# Fitting a minibinder to an archaeal nucleotide-binding protein

How can a small helical protein cover a surface where oily side chains lie among charges, hydroxyls and exposed backbone? Burying the oily groups is favorable, but polar groups that lose their water need new partners. This is the problem posed by a site on a nucleotide-binding protein from a Desulfurococcaceae archaeon.

The target, possibly one domain of the full protein: MQGEHSYNKRLALVLDTSALLAKYYRLLPRSVMDVYTTSLAVSEVRDLENRQALLEAIDVGIINITDPEKRYINTILLEAKNTGSLSKLSTTDIHIAALALMLRERYSNVIVITDDYELQNLLLNIKISFKPLKTSGITCFIKYTVYCPICYYTPSNPGETTCPFCGAKLTRKRSRT

The starting binder, 63 residues long: HMTPKEKLLAKMRLFARAVIREEGPDVSKERLYQAANLAVGAYGDPTIDVTDEDYQAVYDAVR

The predicted pose of the binder on its target:
């Protein structure tokens, strides 16, 4: 059943509001991944330039707006309450996590793109993969060659030698312009 | 029968080829490295060391 869907082996990315503001979706090849966000995240993009870019991407089908079913929202609310993080997470964050949980039933690889530490902690507790925007491989490849091999943190300062999140030594990669 | 690194390199080529197919053959070397790096971000892990030579090999295979 699950093995019959070749696209179930595709990467599903779930973009939070910060990823939308960065226009993260513009650099994603459509033939190797499916890109999702929620209607709440879309509603938070209000500045003219980012909103026009987002609406164009939605119209062309680059990004899919999909809202989680209530049962997944309720599961996330319970998890956030039990871990004491409910008051620290927006309704938008709850829906992003719920969407990722729902998509895990259809995709073998679901990754949430977010820099929000509270959302990252929630995703960790429910065992959903996430990547910070900077270490997701899109925003800064041309500008740097150093990254954390554990959490994929990419330093903004080329002199950094230690990952601020896990303490691992940063790995050097060199690329040409 | 493929090692984890060989599987990752295949994903890097797949992503770079996807960019060529979608954006055309005149995409820059920089864009193709970026596409390969998306695959590293999505499918890589701390135990897999991807070097400058690996990115160059991916570029050479897909250009």

All structures and binding changes here are computed predictions, not observations. Each variant makes replacements in the parent, the best binder so far.

## Helix 2 and the surface around target Lys131

Binder Asn37 rests against target Gly137, while binder Gly41 only grazes target Lys131. Is the binder predicted to bind better with N37D+G41Y?

Result: Yes, better, and this variant becomes the parent. The binder shifts, laying Tyr41 against target Lys131 and Pro132, while its Asp37 makes only faint contact. The ring plausibly covers surface that glycine leaves bare, though the two replacements cannot be judged separately.

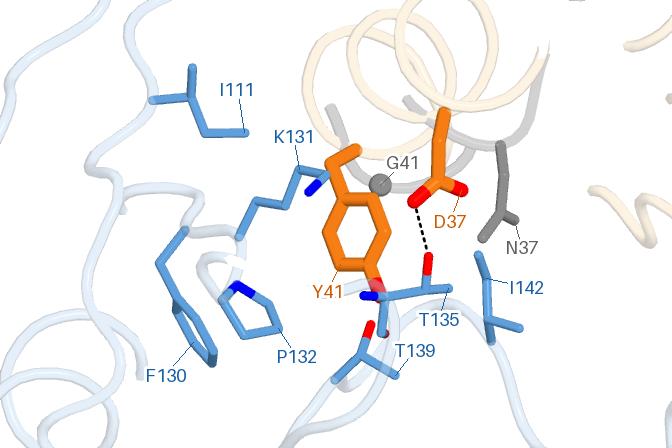
G41Y and N37D, with old side chains in gray, new ones in orange and target residues, including Lys131, Pro132 and Thr135, in blue. These views use one predicted model apiece and draw its polar contacts as dashes; the discussion ignores those that don't recur across predictions.

Binder Tyr41 now lies on target Lys131 and Pro132. How would you characterise the outcome of Y41F, which removes its hydroxyl?

Result: Impaired binding is predicted. The ring moves from target Pro132 toward Ile111 and Phe130, and binder Leu38 loses target Lys131. The hydroxyl may help position the ring on this partly polar surface.

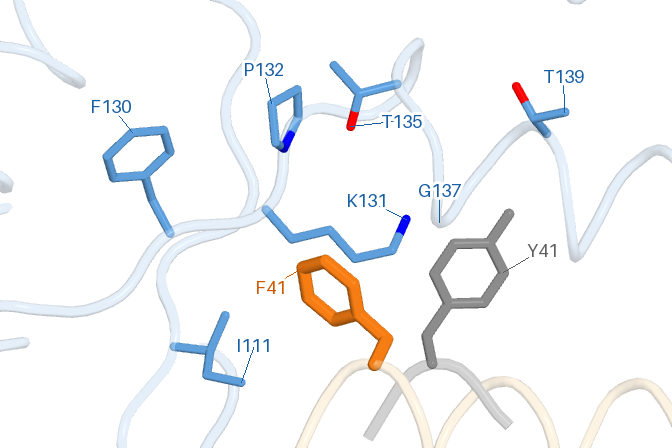
Y41F beside target Ile111, Phe130, Lys131 and Pro132.

## The hydrophobic face and its edges

Binder Leu14 touches target Val32, and binder Leu38 meets target Leu28 and Lys131. Would L14V+L38M make binding worse or better?

Result: Worse, in the model. Binder Met38 reaches target Leu11, Leu13, Tyr24 and Lys131, but binder Val14 hardly reaches target Val32, and a backbone hydrogen bond from binder Ala42 to target Asn109 disappears. Either the shorter valine or the more flexible methionine could be responsible.

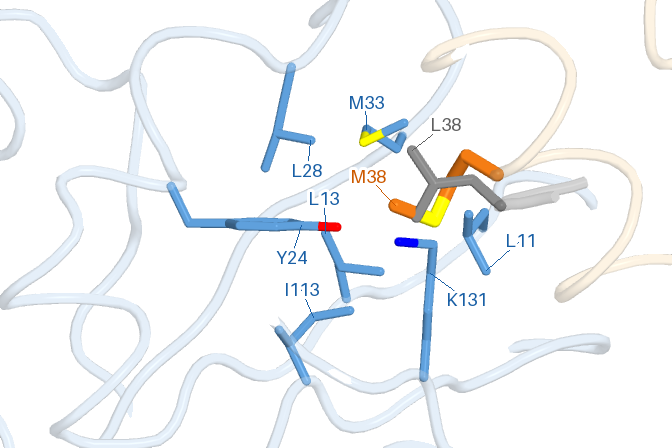
L38M among target Leu11, Leu13, Tyr24, Leu28 and Lys131.

Binder Glu23, on helix 1, has no lasting contact with the target. Is binding diminished in the E23A variant?

Result: No; predicted binding is enhanced, and E23A is carried forward. Alanine has no steady partner either, but the binder resettles, and its Asp37 forms a salt bridge with target Lys131 while hydrogen bonds to target Leu27 and Asn109 are lost. The effect seems indirect; local contacts do not explain it.

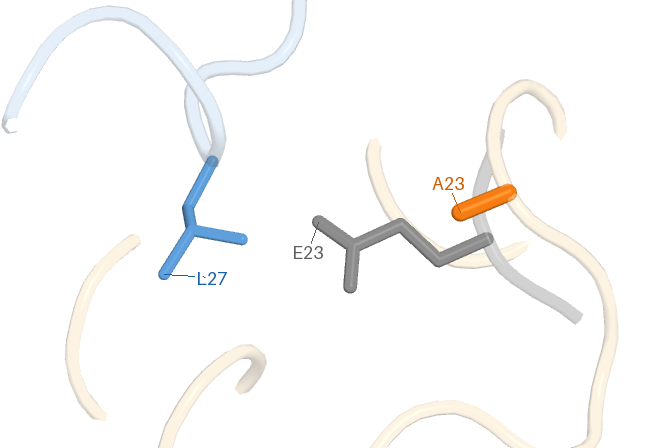
E23A with target Leu27.

On helix 3, binder Asp52 leans on target Ile138. Does the binder bind better with D52N?

Result: No, the prediction is about the same, and the parent stays. In a shifted pose, the asparagine just brushes target Gly137, suggesting that neither the charge nor the old contact matters much.

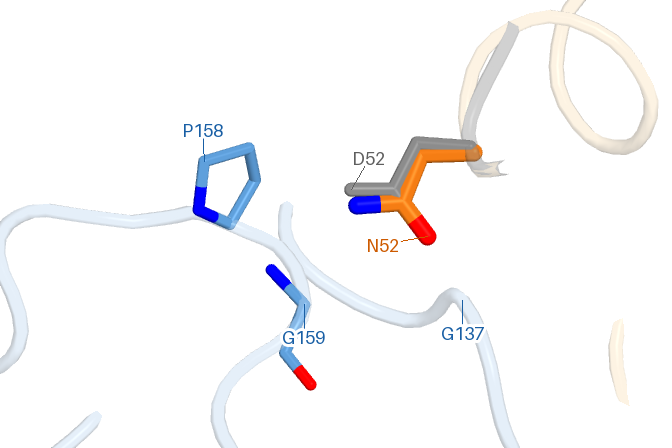
D52N near target Gly137, Pro158 and Gly159, with the parent laid onto the new pose.

Binder Phe15 nestles against target Leu11, Val32 and Met33, and binder Arg21 hydrogen-bonds to target Ser31. What is the binding outcome of F15E+R21K?

Result: Predicted binding is greatly impaired. The model finds no reliable placement for the binder, so there are no new contacts to read. Putting a carboxylate among oily side chains is a likely cost, although lysine may also substitute poorly for arginine.

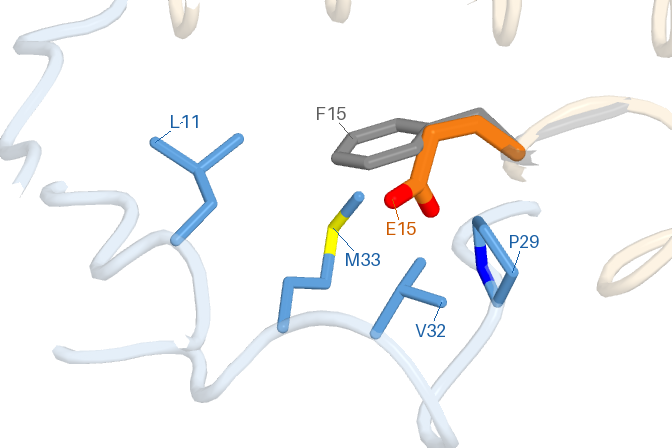
F15E beside target Leu11, Val32 and Met33, with the variant laid onto the parent's pose.

## Polar and aromatic contacts along helices 1 and 2

Binder Gln34 touches target Thr135. Binder Tyr41 lies against target Phe130, Lys131, Pro132 and Thr139 and hydrogen-bonds to the backbone of Cys140. Would Q34W+Y41E make binding worse or better?

Result: Far worse, by prediction. The tryptophan finds target Tyr24, Leu28 and Ile113, among others, and the glutamate forms a salt bridge with target Arg174, but binder Leu38 leaves target Leu13. The new contacts may not repay the loss of the tyrosine, or the tryptophan may displace the helix.

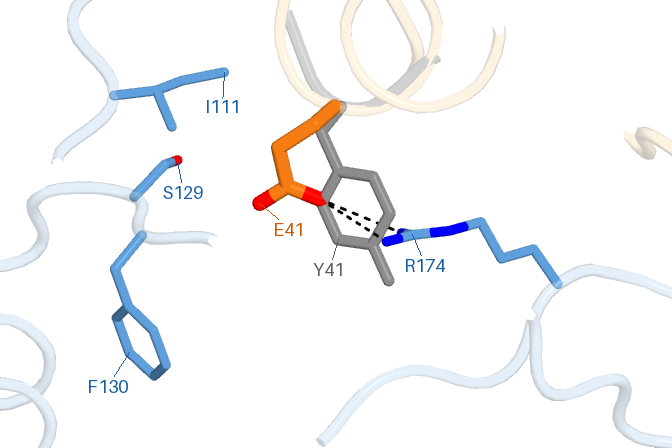
Y41E near target Ile111, Ser129 and Arg174, with the parent laid onto the new pose.

Binder Leu14 now only skims target Val32. Binder Asp37 has a salt bridge to target Lys131, a contact with Thr135 and a hydrogen bond to Thr139. Is binding diminished in the L14E+D37N variant?

Result: No; it is predicted to be enhanced, and this becomes the parent. The glutamate settles against target Val32, the asparagine hydrogen-bonds to target Thr135, and binder Leu38 gains target Leu11 and Ile111. Better hydrophobic seating may outweigh the lost salt bridge, but neither replacement is tested alone.

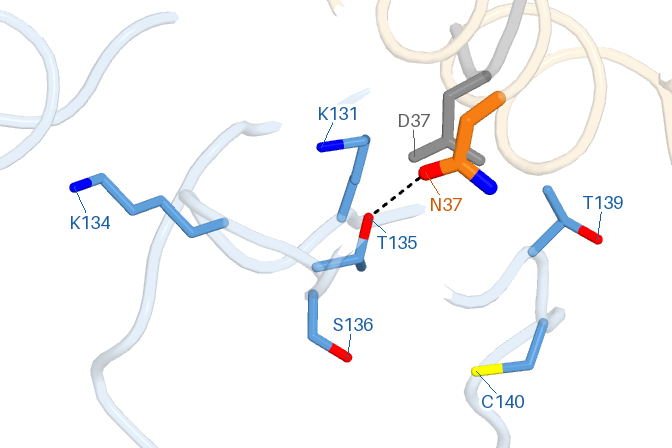
D37N among target Lys131, Thr135 and Thr139.

Binder Phe15 contacts target Leu11, Val32 and Met33, while binder Tyr33 hydrogen-bonds to target Thr135 and touches Ile138. Does the binder bind better with F15W+Y33Q?

Result: No, modelled binding is far worse. Tryptophan keeps the same neighbors, and glutamine keeps only target Ile138. However, binder Glu14 and Ala18 lose target Val32, and binder Arg21 loses target Ser31. The larger ring may pry helix 1 away, though the glutamine could contribute.

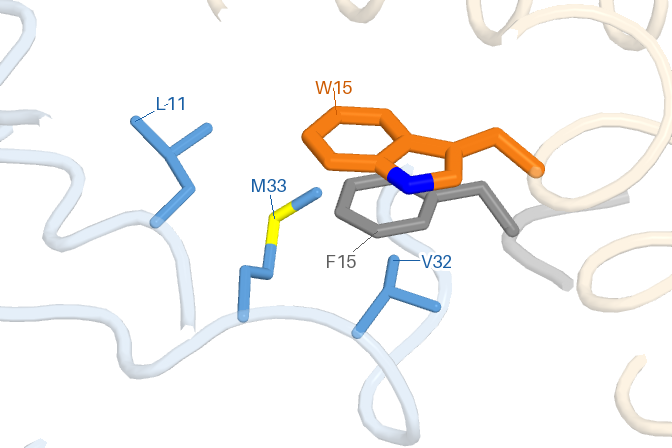
F15W against target Leu11, Val32 and Met33.

Y33N alone replaces that same tyrosine, the partner of target Thr135 and Ile138. How would you describe its outcome?

Result: Predicted binding is essentially unchanged, and the parent is retained. Asparagine keeps target Ile138 without the hydrogen bond, so the tyrosine appears dispensable. That points toward the tryptophan in the previous variant, although asparagine is not glutamine.

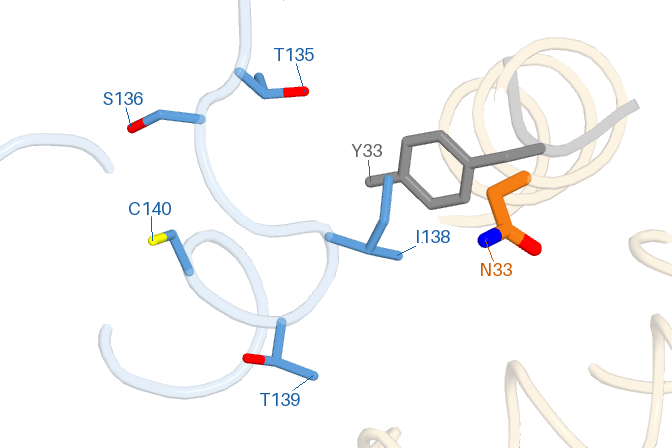
Y33N beside target Thr135 and Ile138.

Binder Asn37 hydrogen-bonds to target Thr135, and binder Tyr43 rests on target Asn109. Would N37D+Y43M make binding worse or better?

Result: Worse, as computed. The salt bridge to target Lys131 returns, but the methionine finds no stable partner and binder Leu38 loses target Leu11 and Ile111. Aspartate here has now accompanied both a gain and a loss, so its salt bridge seems a poor guide to the outcome.

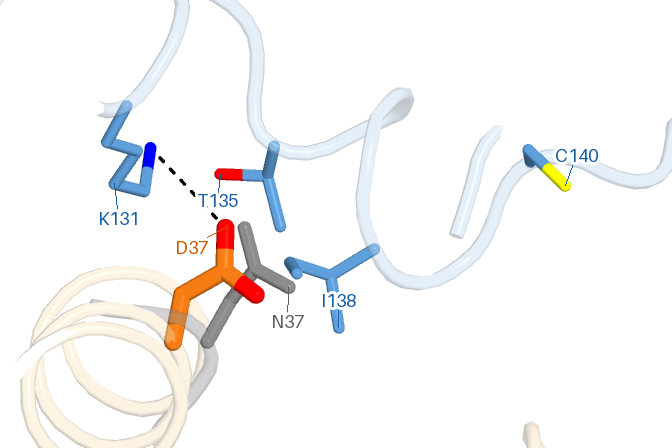
N37D near target Lys131 and Thr135.

## The target's Pro29 loop and neighboring strands

Binder Ala18 sits against target Pro29 and Val32, and binder Tyr33 still meets target Thr135 and Ile138. Is binding diminished in the A18E+Y33L variant?

Result: Yes, predicted binding is diminished. The glutamate hydrogen-bonds to target Ser31 in place of alanine's contacts, and the leucine moves to target Phe141. Since position 33 tolerates asparagine, lost nonpolar contact at 18 is a plausible but unproven cause.

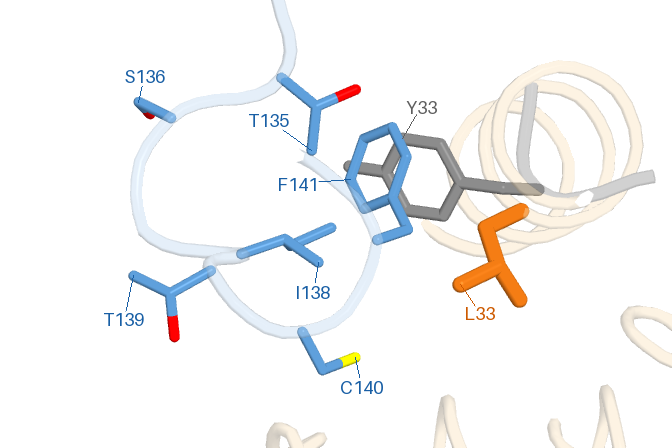
Y33L among target Thr135, Ile138 and Phe141.

Binder Leu38 fits among target Leu11, Leu13, Met33 and Ile111. Does the binder bind better with L38Y?

Result: No, it is expected to bind far worse. The tyrosine hydrogen-bonds to target Tyr24 and keeps Met33, but leaves the other strand residues. The binder shifts, losing contacts with target Pro29, Ile138 and Ile142. A long, rigid ring with a polar tip probably cannot sit where leucine does.

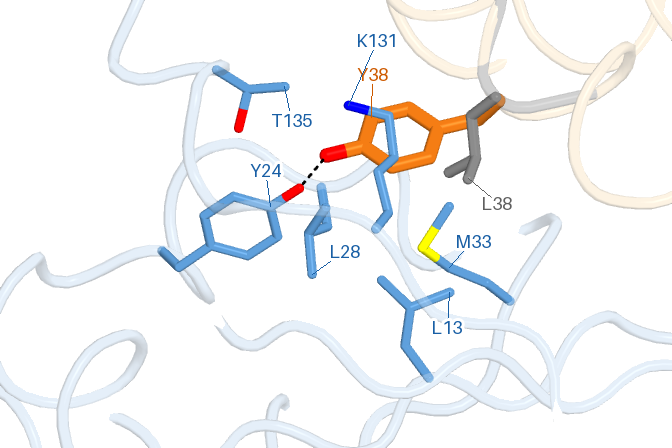
L38Y near target Leu13, Tyr24, Leu28 and Met33, with the parent laid onto the new pose.

Binder Glu22 lies along target Pro29 and Arg30, hydrogen-bonding to the backbone of Arg30 and Ser31 and to the serine's side chain. Binder Arg31 touches target Leu27 and hydrogen-bonds to its backbone. What is the outcome of E22G+R31H?

Result: Severely impaired binding is predicted. Glycine holds none of the glutamate's contacts, and histidine touches target Leu27 without the hydrogen bond. A carboxylate suits a loop's exposed NH groups, so its loss probably matters, though both replacements may contribute.

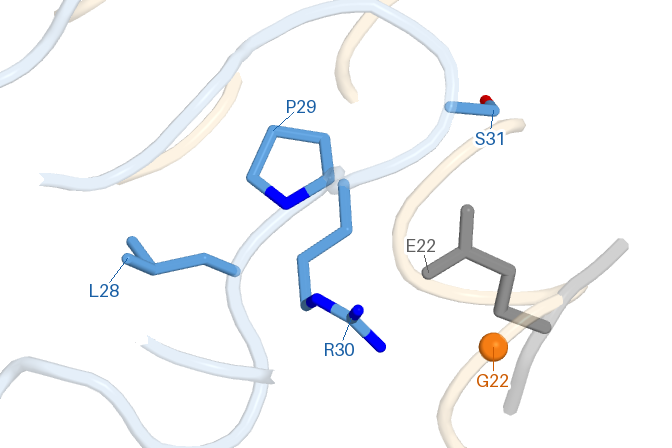
E22G beside target Pro29, Arg30 and Ser31.

Binder Ala42 touches target Leu11 and Ile111, and its backbone hydrogen-bonds to target Asn109. Would A42F make binding worse or better?

Result: Worse, according to the model. The ring reaches further, to target Leu13, Leu28, Met33 and Ile113, but the hydrogen bond goes and helix 1 loses contacts with target Leu11 and Pro29. The ring seems to gain its place at its neighbors' expense.

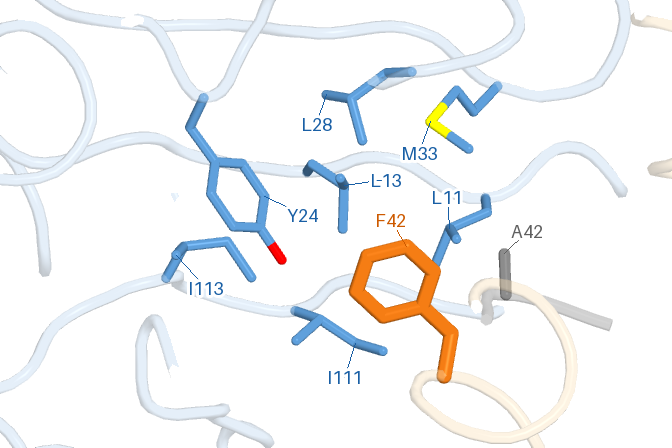
A42F among target Leu11, Leu13, Met33, Ile111 and Ile113.

Binder Ala18 abuts target Pro29 and Val32, while Pro46, in a binder loop, scarcely reaches target Lys143. Is binding diminished in the A18F+P46Y variant?

Result: Yes, sharply diminished in the prediction, and no dependable bound arrangement emerges. Phenylalanine may not fit against the target's loop, or removing proline may loosen the binder's own.

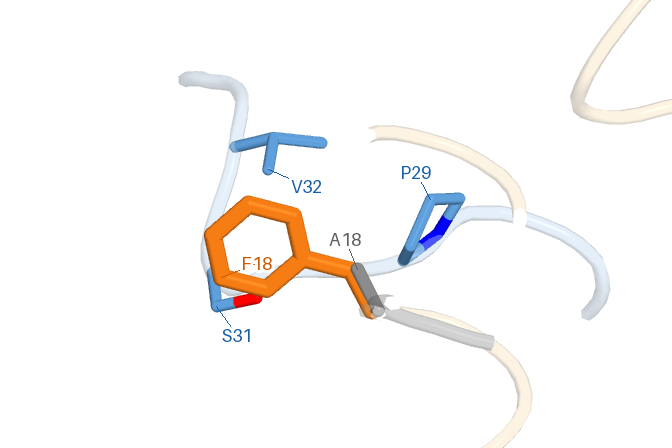
A18F near target Pro29, Ser31 and Val32, with the variant laid onto the parent's pose.

The parent retains Ala42, next to target Leu11, Ile111 and Asn109. Does the binder bind better with A42L?

Result: No, predicted binding is far worse. Leucine makes only glancing contacts, the hydrogen bond to target Asn109 is lost, and binder Phe15 and Leu38 both leave target Leu11. Alanine probably lets the helix approach closely, though size alone cannot explain why leucine fares worse than phenylalanine.

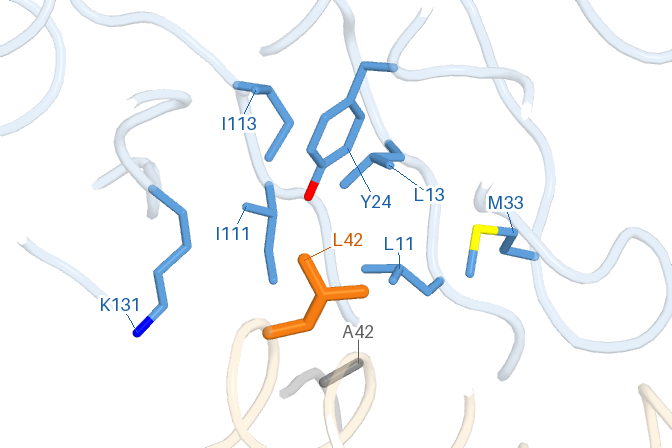
A42L among target Leu11, Leu13, Met33 and Ile111.

## The whole interface

The best design is the parent formed by L14E+D37N. It differs from the start by L14E+E23A+G41Y, with position 37 back to asparagine, and is predicted to bind far better.

Its sequence: HMTPKEKLLAKMREFARAVIREAGPDVSKERLYQAANLAVYAYGDPTIDVTDEDYQAVYDAVR

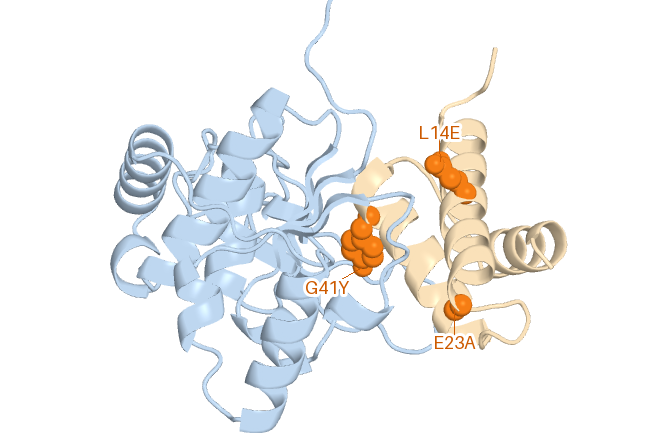
The final complex, with the target in pale blue, the binder in pale orange and side chains that differ from the start as orange spheres.

The predictions favor a closely fitted hydrophobic center: binder Phe15 and Leu38 on the patch around target Leu11 and Met33, with small alanines at binder positions 18 and 42. At one edge, they favor binder Glu22 and Arg21 as hydrogen-bond partners for the loop around target Ser31. At the other, they favor tyrosine over phenylalanine at binder position 41, against target Lys131 and Pro132.

Alanine is preferred to glutamate at binder position 23, apparently indirectly. Binder Glu14 and Asn37 are supported only as a pair, and positions 33 and 52 tolerate asparagine. The predictions argue against adding bulk or charge to the center, stripping away the loop's polar partners, and gaining a salt bridge or hydrogen bond at the cost of the surrounding fit.